# Antibody Fv variants against an ankyrin repeat protein

The target was an ankyrin repeat domain-containing protein from Streptomycetaceae.

Target sequence: MTMADALKRENPWTPAHQAVELSEHATLTRVLDEGADADEVCCRMNLLMHAIDTEVDVANQSGEPIDSALTAVLLAYGADPHLAVNGETAYDWASELRHDMAIRLMDRFSTRQAKLKARFRSIRRR

Starting Fv, with heavy chain (HC) and light chain (LC) each numbered sequentially: VH: QVQLVQSGAEVKKPGASVKVSCKASGYTFTDYTLNWVRQAPGQGLEWMGEIYPGNGGTYYDEKFQGRVTMTRDTSISTAYMELSRLRSDDTAVYYCARAEVSERGGLGYWGQGTTVTVSS VL: DIQMTQSPSFLSASVGDRVTITCRASQSISTSLAWYQQKPEKAPKRLIYKANTLESGVPSRFSGSGSGTEFTLTISSLQPEDFATYYCQQGKSVSFTFGQGTKLEIK

Modelled complex:
Amino acid sequence: MTMADALKRENPWTPAHQAVELSEHATLTRVLDEGADADEVCCRMNLLMHAIDTEVDVANQSGEPIDSALTAVLLAYGADPHLAVNGETAYDWASELRHDMAIRLMDRFSTRQAKLKARFRSIRRR
Amino acid sequence: QVQLVQSGAEVKKPGASVKVSCKASGYTFTDYTLNWVRQAPGQGLEWMGEIYPGNGGTYYDEKFQGRVTMTRDTSISTAYMELSRLRSDDTAVYYCARAEVSERGGLGYWGQGTTVTVSS
Amino acid sequence: DIQMTQSPSFLSASVGDRVTITCRASQSISTSLAWYQQKPEKAPKRLIYKANTLESGVPSRFSGSGSGTEFTLTISSLQPEDFATYYCQQGKSVSFTFGQGTKLEIK
């Protein structure tokens, strides 16, 4: 086993997923700006699922209210809350973990995207 | 009706490689991770790793890192596990299993198993 | 890695007995635990997921309980078809791990 192989085994995450795991918001935006897929799947979860899990874990450990910054960043970069991994969506994870603000954010971004798509289709058919 | 059908039994010499296939049907192949689990005779279950067919991403257990390669062919809904530099203690039944629904970590659907025998 | 310690390793019991198998995780896995039954020369079959949710088609004599680090599988009235090996499995970490198994023999 090489040194590089040993380092991979200690960190299973892709760069975007690692930024989420470590709550590194600036790193996450930089990696997304460089072209990382906002819906990237690693280790049985997409980035939104991972963000929701991390935000709840951090809140439970600190005793502070659940933060929504990672979730908000991913939604702003176009992450799709309806994409399923292993039969579950980010909505399912947020509901199970009682991350109510994530649900509200995902609802707001989904409604906004649907309205924008409808306007594009109407414009193109005119 | 989810179904996972594996390739047939294999007999190999030490130092060789084996490639086991797992053909999936009854669901959207690219949406679920497939896992490989083995069981040596009279022994327990040992998780080897997983593949997400949607992007081909893999994660291998430490014990198999460097010897296992998991791949898939989405055009035929088939996953593959290749184990190299075989030893006699790699003799086992190899299962593919689909990660399952609604909660993290369970394996709800299993292939029938593929017996791999490694002997000189 | 999260280690799963299962006990007992071997259990002999009579039809009609109440049987309990225990699984302990080396760190909290919340409720991310599944129980499997495996009969000789067959693939494992999931009985319970999420610690206490019974899989469709599994008899109600099977039940699961626990959260955190301690979990139990209970068979309330043992039947002859329950002769099998039982495994717990944690699904919390990236690497799944199984308990060592409990071989249940019917007298």
């Amino acid at each position: 086993m090489t040194m590089a192989d040993a380092l991979k085994r200690e960190n299973p995450w892709t760069p975007a997923h690692q930024a989420v795991e470590l709550s590194e918001h600036a790193t996450l935006t930089r990696v997304l700006d460089e072209g990382a897929d906002a819906d990237e799947v690693c280790c049985r979860m997409n980035l939104l699922m991972h963000a929701i899990d991390t935000e709840v874990d951090v809140a439970n450990q600190s005793g502070e209210p659940i933060d929504s910054a990672l979730t908000a960043v991913l939604l702003a970069y176009g992450a799709d809350p309806h994409l399923a991994v292993n039969g579950e969506t980010a909505y399912d994870w947020a509901s199970e973990l009682r991350h109510d603000m994530a649900i509200r954010l995902m609802d707001r971004f989904s409604t906004r995207q649907a309205k924008l798509k409808a306007r594009f289709r109407s414009i193109r058919r005119r | 009706q989810v179904q996972l059908v594996q390739s047939g039994a294999e007999v190999k010499k030490p130092g060789a490689s084996v490639k086991v296939s797992c053909k999936a049907s009854g669901y959207t192949f690219t949406d679920y991770t497939l896992n490989w689990v083995r069981q040596a005779p009279g022994q327990g279950l040992e998780w080897m790793g997983e593949i997400y067919p949607g992007n081909g991403g893999t994660y291998y257990d430490e014990k198999f890192q460097g010897r296992v390669t998991m791949t898939r062919d989405t055009s035929i809904s088939t996953a593959y596990m290749e184990l190299s530099r075989l030893r006699s203690d790699d003799t086992a039944v190899y299962y593919c299993a689909r990660a399952e629904v609604s909660e993290r970590g369970g394996l709800g659907y299993w292939g029938q198993g593929t017996t791999v025998t490694v002997s000189s | 890695d999260i280690q799963m310690t299962q006990s007992p390793s071997f259990l002999s019991a009579s039809v009609g007995d109440r049987v309990t198998i225990t699984c302990r995780a080396s760190q909290s896995i919340s409720t991310s635990l599944a129980w499997y039954q495996q009969k000789p020369e067959k693939a494992p079959k999931r009985l319970i997921y999420k610690a206490n949710t019974l899989e469709s088609g599994v008899p109600s004599r099977f039940s699961g309980s626990g959260s955190g680090t301690e979990f139990t599988l209970t068979i309330s009235s043992l039947q002859p078809e329950d002769f099998a090996t039982y495994y717990c499995q944690q699904g919390k970490s990236v690497s799944f791990t199984f308990g060592q198994g409990t071989k249940l023999e019917i007298k």

All structures and binding effects described here were computed by a prediction model, not measured in a laboratory.

## Round 1: HC E103P

The replacement HC E103P, in CDR-H3, was predicted to be deleterious, and the starting design remained the incumbent. The glutamate had only grazed target E88, and the variant could not be placed reliably on the target. Proline restricts the backbone and may not have suited this particular loop sequence, but the contacts did not explain the result.

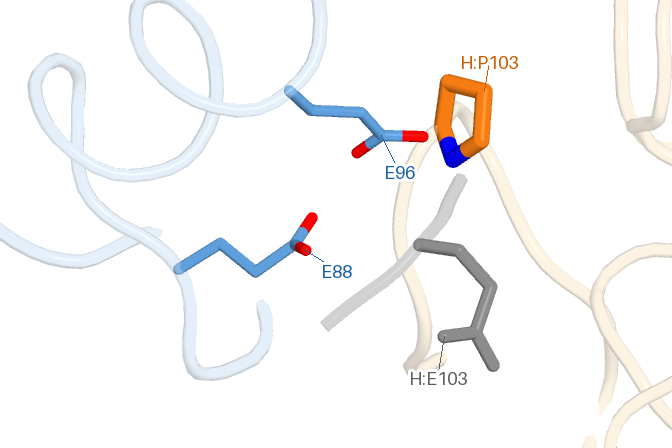
HC E103P overlaid on the earlier pose, with the old side chain gray, the new one orange, and target E88 and E96 blue. Throughout, dashed lines are the polar contacts of just the one model drawn; only those that persist from model to model count as bonds in the text.

## Round 2: HC D31S, Y32W and S102M

Combining HC D31S, Y32W and S102M gave a poorer predicted binder. In CDR-H1, HC D31 had made a main-chain hydrogen bond with target N86, and HC Y32 had rested against target N86 and G87. In CDR-H3, HC S102 had touched target E88. The larger tryptophan and methionine may have crowded this target loop, but there was no dependable model of the complex, and no single replacement could be blamed.

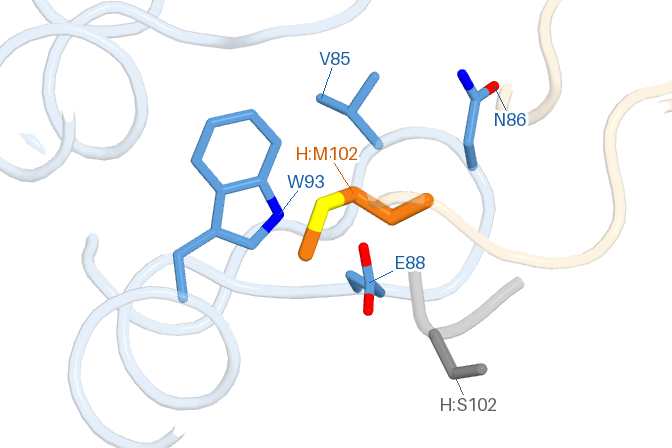
HC S102M overlaid on the earlier pose, with target V85, N86, E88 and W93.

## Round 3: HC N55Y

HC N55Y, in CDR-H2, was far inferior by the score. The asparagine had hydrogen-bonded to the backbone of target V41, whereas the variant had no well-defined binding mode. Since this was the only change, the site probably suited a compact polar amide better than a long aromatic ring.

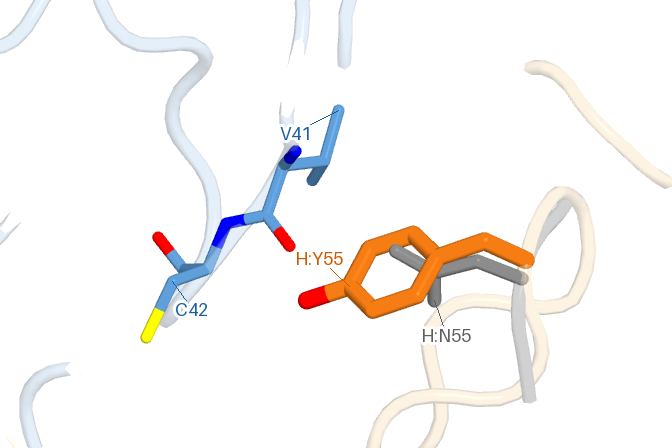
HC N55Y overlaid on the earlier pose, with target V41 and C42.

## Round 4: HC Y32H and Y52L

Together, HC Y32H and Y52L were predicted to be deleterious. HC Y32 had lain against target N86 and G87, and HC Y52 against target V41. The variant's position on the target was uncertain. Tyrosine offers a broad, flat packing face, and either smaller side chain may have covered its loop less well.

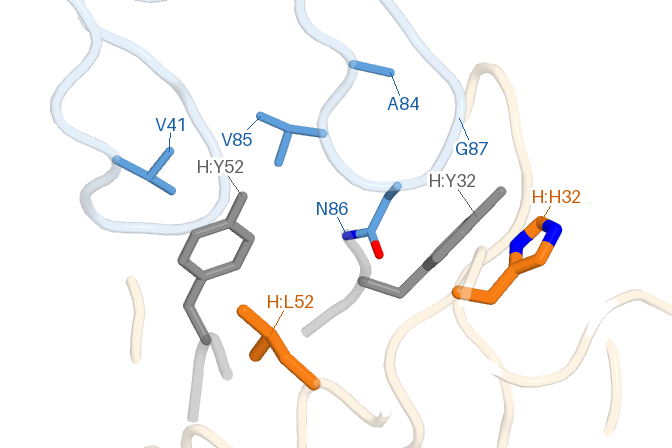
HC Y32H and Y52L with target V41, A84, V85, N86 and G87.

## Round 5: HC Y32I, HC T33A and LC K50E

HC Y32I, HC T33A and LC K50E produced a much poorer predicted binder, with no trustworthy placement. Besides removing the ring beside target N86 and G87, the set removed the hydroxyl of HC T33, a residue that had touched target R44 and hydrogen-bonded to N86. It also reversed the charge of LC K50, the salt-bridge partner of target E96. Repulsion there was plausible, but could not be separated from the other losses.

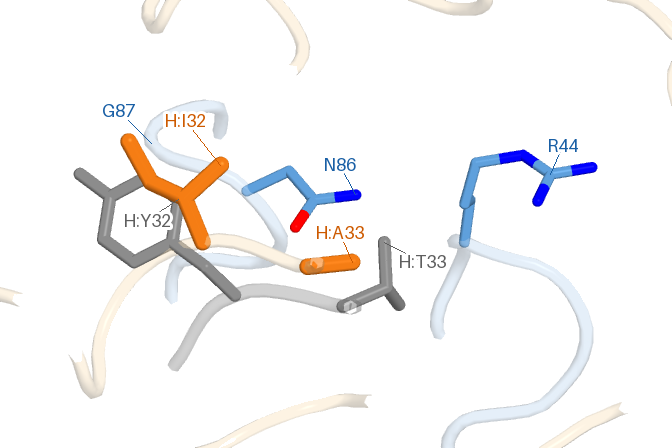
HC Y32I and T33A with target R44, N86 and G87.

## Round 6: HC G57R

HC G57R was predicted to be beneficial, and the variant became the incumbent. This CDR-H2 glycine had made no consistent contact, while the arginine reached target T14. Elsewhere, HC V101 settled against target E88, and HC E103 met target W93 while approaching the like-charged target D53. The long side chain probably helped by extending the interface, although the CDR-H3 adjustments may have contributed.

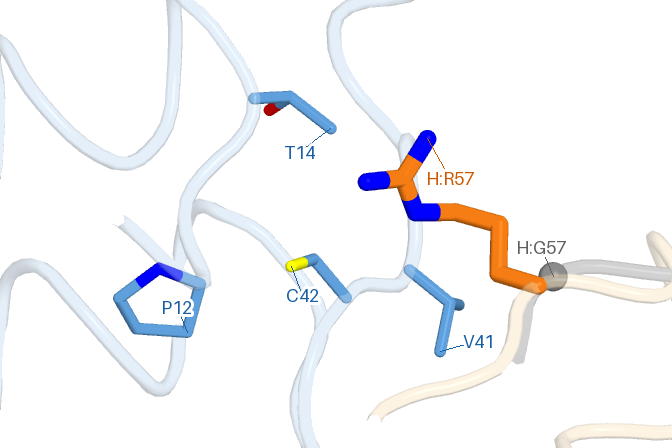
HC G57R with target P12, T14, V41 and C42.

## Round 7: HC V101E

HC V101E was superior by the score and was carried forward. Both valine and glutamate made a main-chain hydrogen bond with target N86 and lay against target E88. These unchanged contacts did not explain the gain, especially with one acid now beside another. Farther away, HC R57 gained a hydrogen bond to the backbone of target P12, HC R104 reached target L97, and HC E50 stopped packing against target R44.

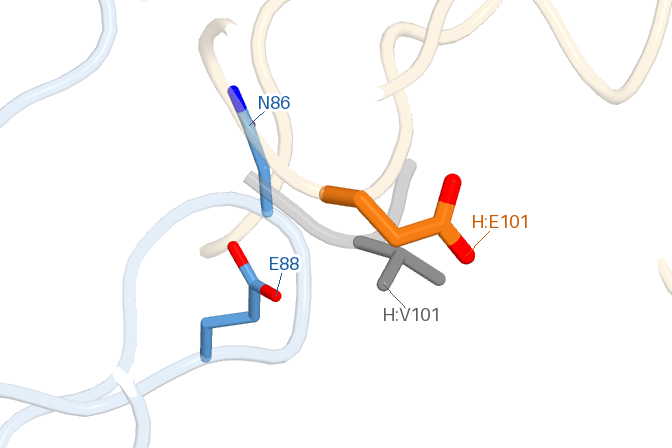
HC V101E with target N86 and E88.

## Round 8: HC Y32L and LC S93T

Pairing HC Y32L with LC S93T was predicted to be strongly deleterious. The leucine did not maintain the tyrosine's contacts with target N86 and G87. The threonine, in CDR-L3, kept the backbone hydrogen bond to target R44 and added contact with target P12.

The whole Fv also moved. LC S28 and S30 formed hydrogen bonds to target D57 and D53, respectively, while HC D31 and T33 lost their backbone bonds to target N86. The new light-chain contacts apparently did not compensate for a loosened CDR-H1.

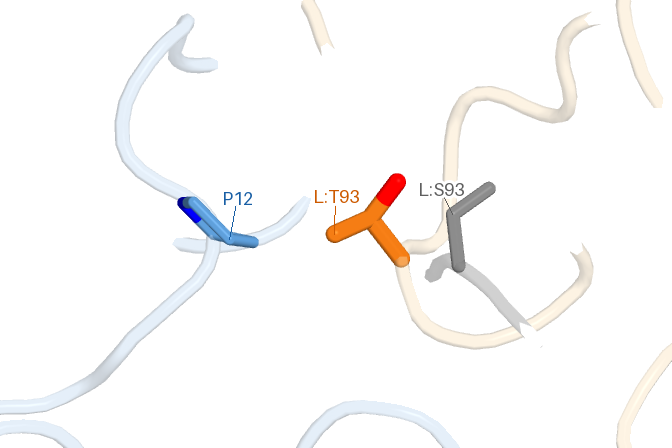
LC S93T with target P12.

## Round 9: LC Q27W

LC Q27W was predicted to be neutral and was not retained. The CDR-L1 glutamine had no persistent partner, and the tryptophan merely brushed target M1. A large hydrophobic side chain presumably added little where so little of it met the target.

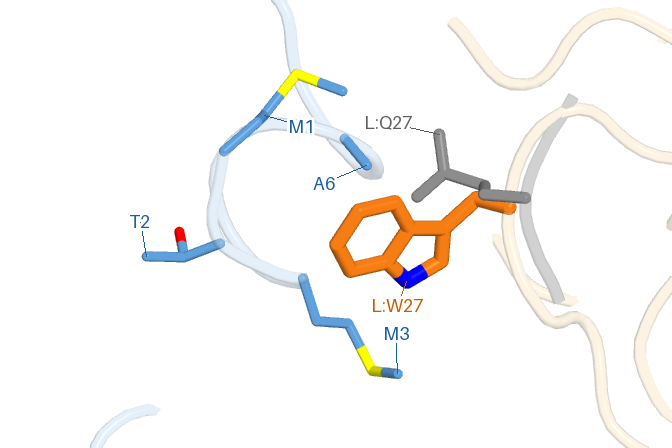
LC Q27W with target M1, T2, M3 and A6.

## Round 10: HC R104S

With HC R104S, the Fv was a poorer predicted binder. The arginine had leaned on target L97, whereas the short serine made no lasting contact. HC S102 gained contacts with target R44 and N86, but salt bridges from HC E62 to target R9 and from LC K50 to target E96 disappeared. The arginine's reach may therefore have helped position the wider interface.

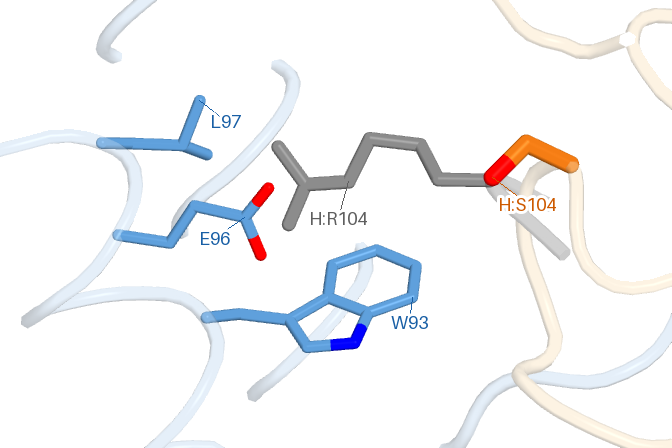
HC R104S with target W93, E96 and L97.

## Round 11: HC S102G and E103I

HC S102G with E103I gave a better predicted binder, which became the incumbent. The serine had hydrogen-bonded to the backbone of target R44 and touched target W93, while the glycine only skimmed target E88 and W93. The isoleucine preserved packing against W93 without placing a negative charge near target D53, and HC E50 regained its packing against R44. Relief of repulsion and greater loop flexibility were both plausible causes, but neither replacement was tested alone.

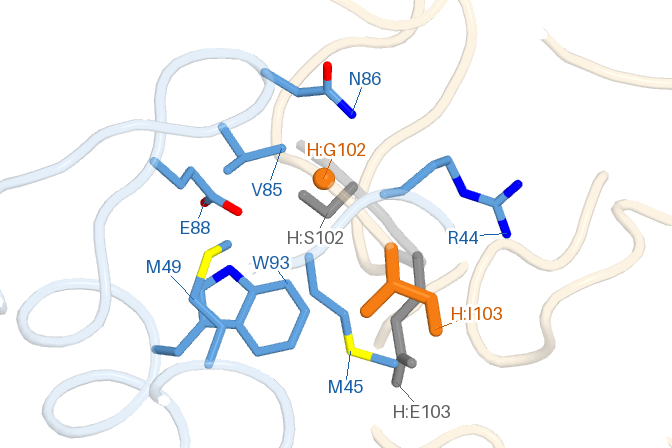
HC S102G and E103I with target R44, M45, M49, V85, N86, E88 and W93.

## Round 12: HC I103S

HC I103S was about level by the score, so the isoleucine stayed. The serine contacted target R44 instead of W93, and HC G102 gained a main-chain hydrogen bond with target N86. These changes may have offset one another, suggesting that this position did not require a large hydrophobic side chain.

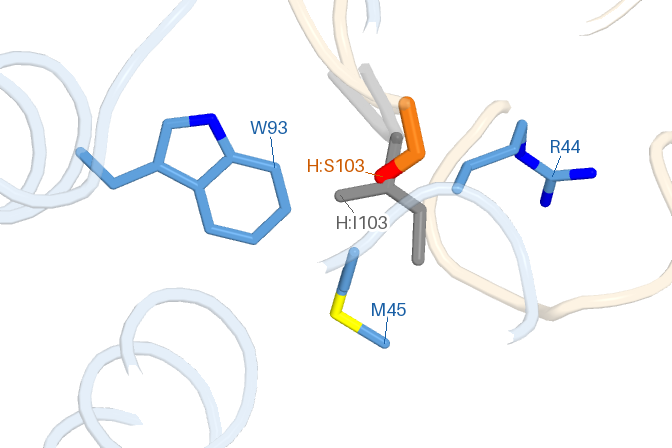
HC I103S with target R44, M45 and W93.

## Round 13: HC Y52I, HC Y59K and LC K50Y

The combination of HC Y52I, HC Y59K and LC K50Y was markedly inferior by the score. The CDR-H2 tyrosines had covered target V41 and P12, and LC K50 had formed salt bridges with target E88 and E96. No reliable bound arrangement emerged for the variant. Losing aromatic packing, losing the positive charge beside an acidic patch, or both could have accounted for the decline.

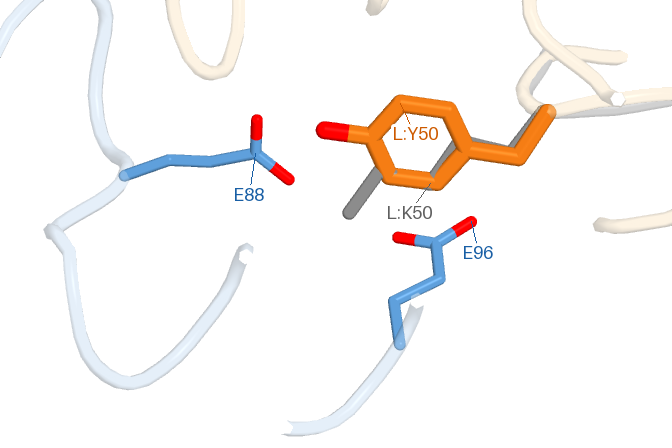
LC K50Y overlaid on the earlier pose, with target E88 and E96.

## Round 14: HC N35D, E101D and I103P

HC N35D, E101D and I103P were jointly predicted to be beneficial and entered the incumbent. HC N35 had scarcely reached target R44, whereas the aspartate formed a salt bridge with it. HC D101 kept the main-chain bond to target N86 but no longer pressed against the acidic target E88. HC P103 nestled among target R44, M45, M49 and W93, where isoleucine had met only W93. HC G102 also gained a main-chain bond to N86, while LC K92 lost a salt bridge with target D53.

Better charge pairing and packing may both have contributed. Proline at this position had been predicted to be deleterious in round 1, so its effect probably depended on its surroundings, perhaps including the adjacent glycine.

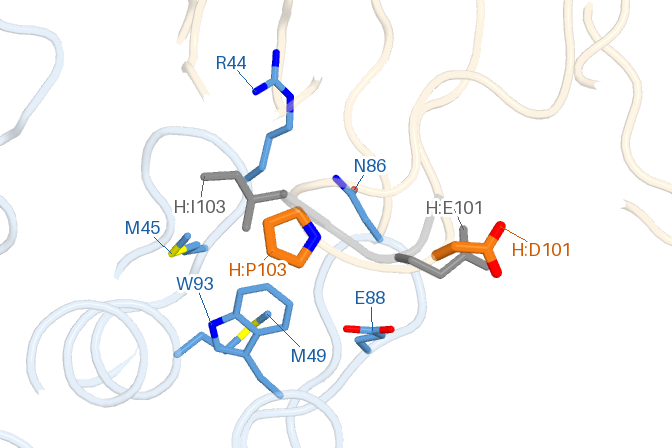
HC I103P and E101D with target R44, M45, M49, N86, E88 and W93.

## Round 15: HC T33N and LC F96Y

The predicted effect of HC T33N with LC F96Y was neutral, and neither was kept. The asparagine preserved the threonine's contact with target R44 and its hydrogen bonds to target N86, adding packing against N86. The tyrosine lay against R44 as the phenylalanine had, and also hydrogen-bonded to it. Such a bond may only have repaid the cost of taking a hydroxyl out of water.

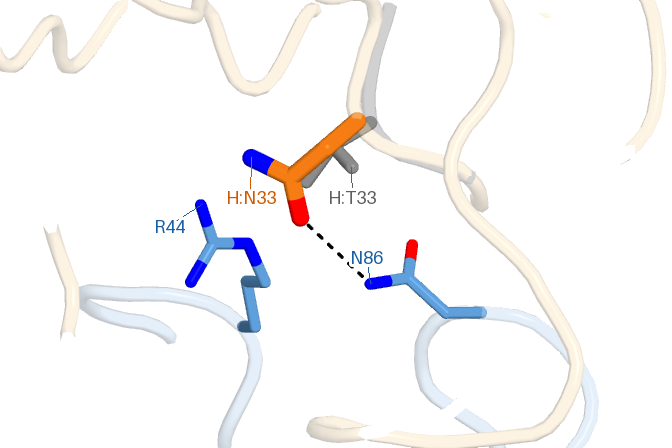
HC T33N with target R44 and N86.

## Round 16: HC P103L

HC P103L gave a comparable predicted binder, leaving the incumbent in place. Of the proline's target partners, the leucine retained only W93. The salt bridge from HC E50 to target R44 was lost, as were backbone bonds from HC G102 to target N86 and from LC S93 to R44. HC D101 approached the like-charged target E88, while LC D1 gained a salt bridge with target R9. The contacts did not readily explain the tie, which cautioned against crediting round 14 to proline alone.

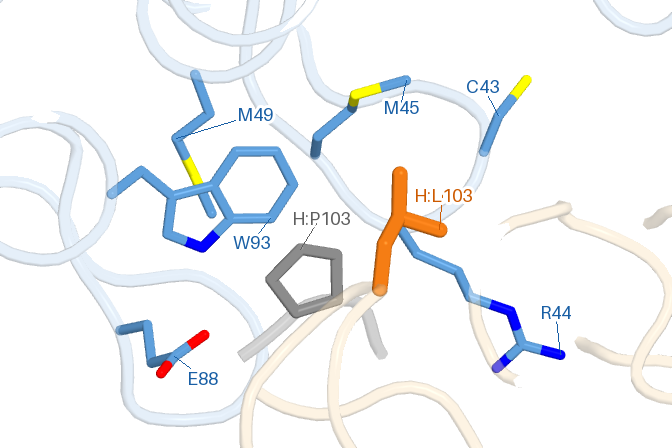
HC P103L with target C43, R44, M45, M49, E88 and W93.

## The final design

The round 14 variant was the best overall and a far better predicted binder than the start. It carried HC N35D, G57R, V101D, S102G and E103P, with the light chain unchanged.

Final sequence: VH: QVQLVQSGAEVKKPGASVKVSCKASGYTFTDYTLDWVRQAPGQGLEWMGEIYPGNGRTYYDEKFQGRVTMTRDTSISTAYMELSRLRSDDTAVYYCARAEDGPRGGLGYWGQGTTVTVSS VL: DIQMTQSPSFLSASVGDRVTITCRASQSISTSLAWYQQKPEKAPKRLIYKANTLESGVPSRFSGSGSGTEFTLTISSLQPEDFATYYCQQGKSVSFTFGQGTKLEIK

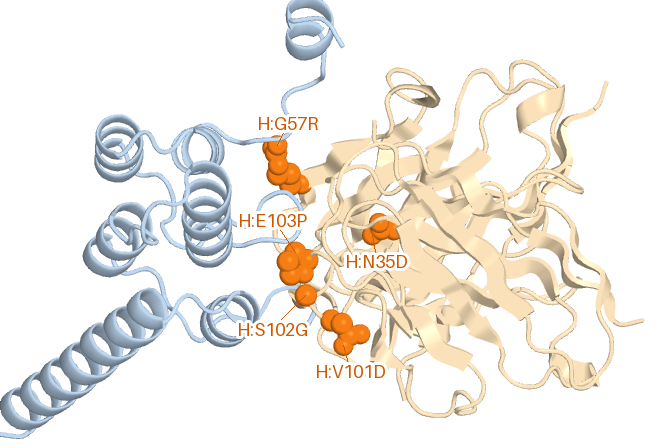
The final complex, with the target pale blue, the binder pale orange, and side chains that differ from the start as orange spheres.

## What this target wants from a binder

The predictions favored an interface centered on target R44 and N86. R44 was met by acids at HC 35 and 50, an aromatic ring at LC 96, and the backbone of LC 93 and 94. N86 was held by a small polar residue at HC 33 and the backbone of HC 31, 101 and 102.

Around this center, the favored design kept tyrosines at HC 32, 52 and 59 against the target's loops, asparagine at HC 55, long arginines at HC 57 and 104, and lysine at LC 50 facing target E88 and E96. CDR-H3 scored best with an acid at HC 101, glycine at HC 102 and an uncharged residue at HC 103, where several shapes were tolerated alongside that glycine.

The predictions disfavored a bulky ring at HC 55, shortening HC R104 to serine, and proline at HC 103 in the otherwise unchanged starting Fv. Every variant that replaced HC Y32, HC Y52, HC Y59 or LC K50 was also a poorer predicted binder, although those positions were only ever changed together with others.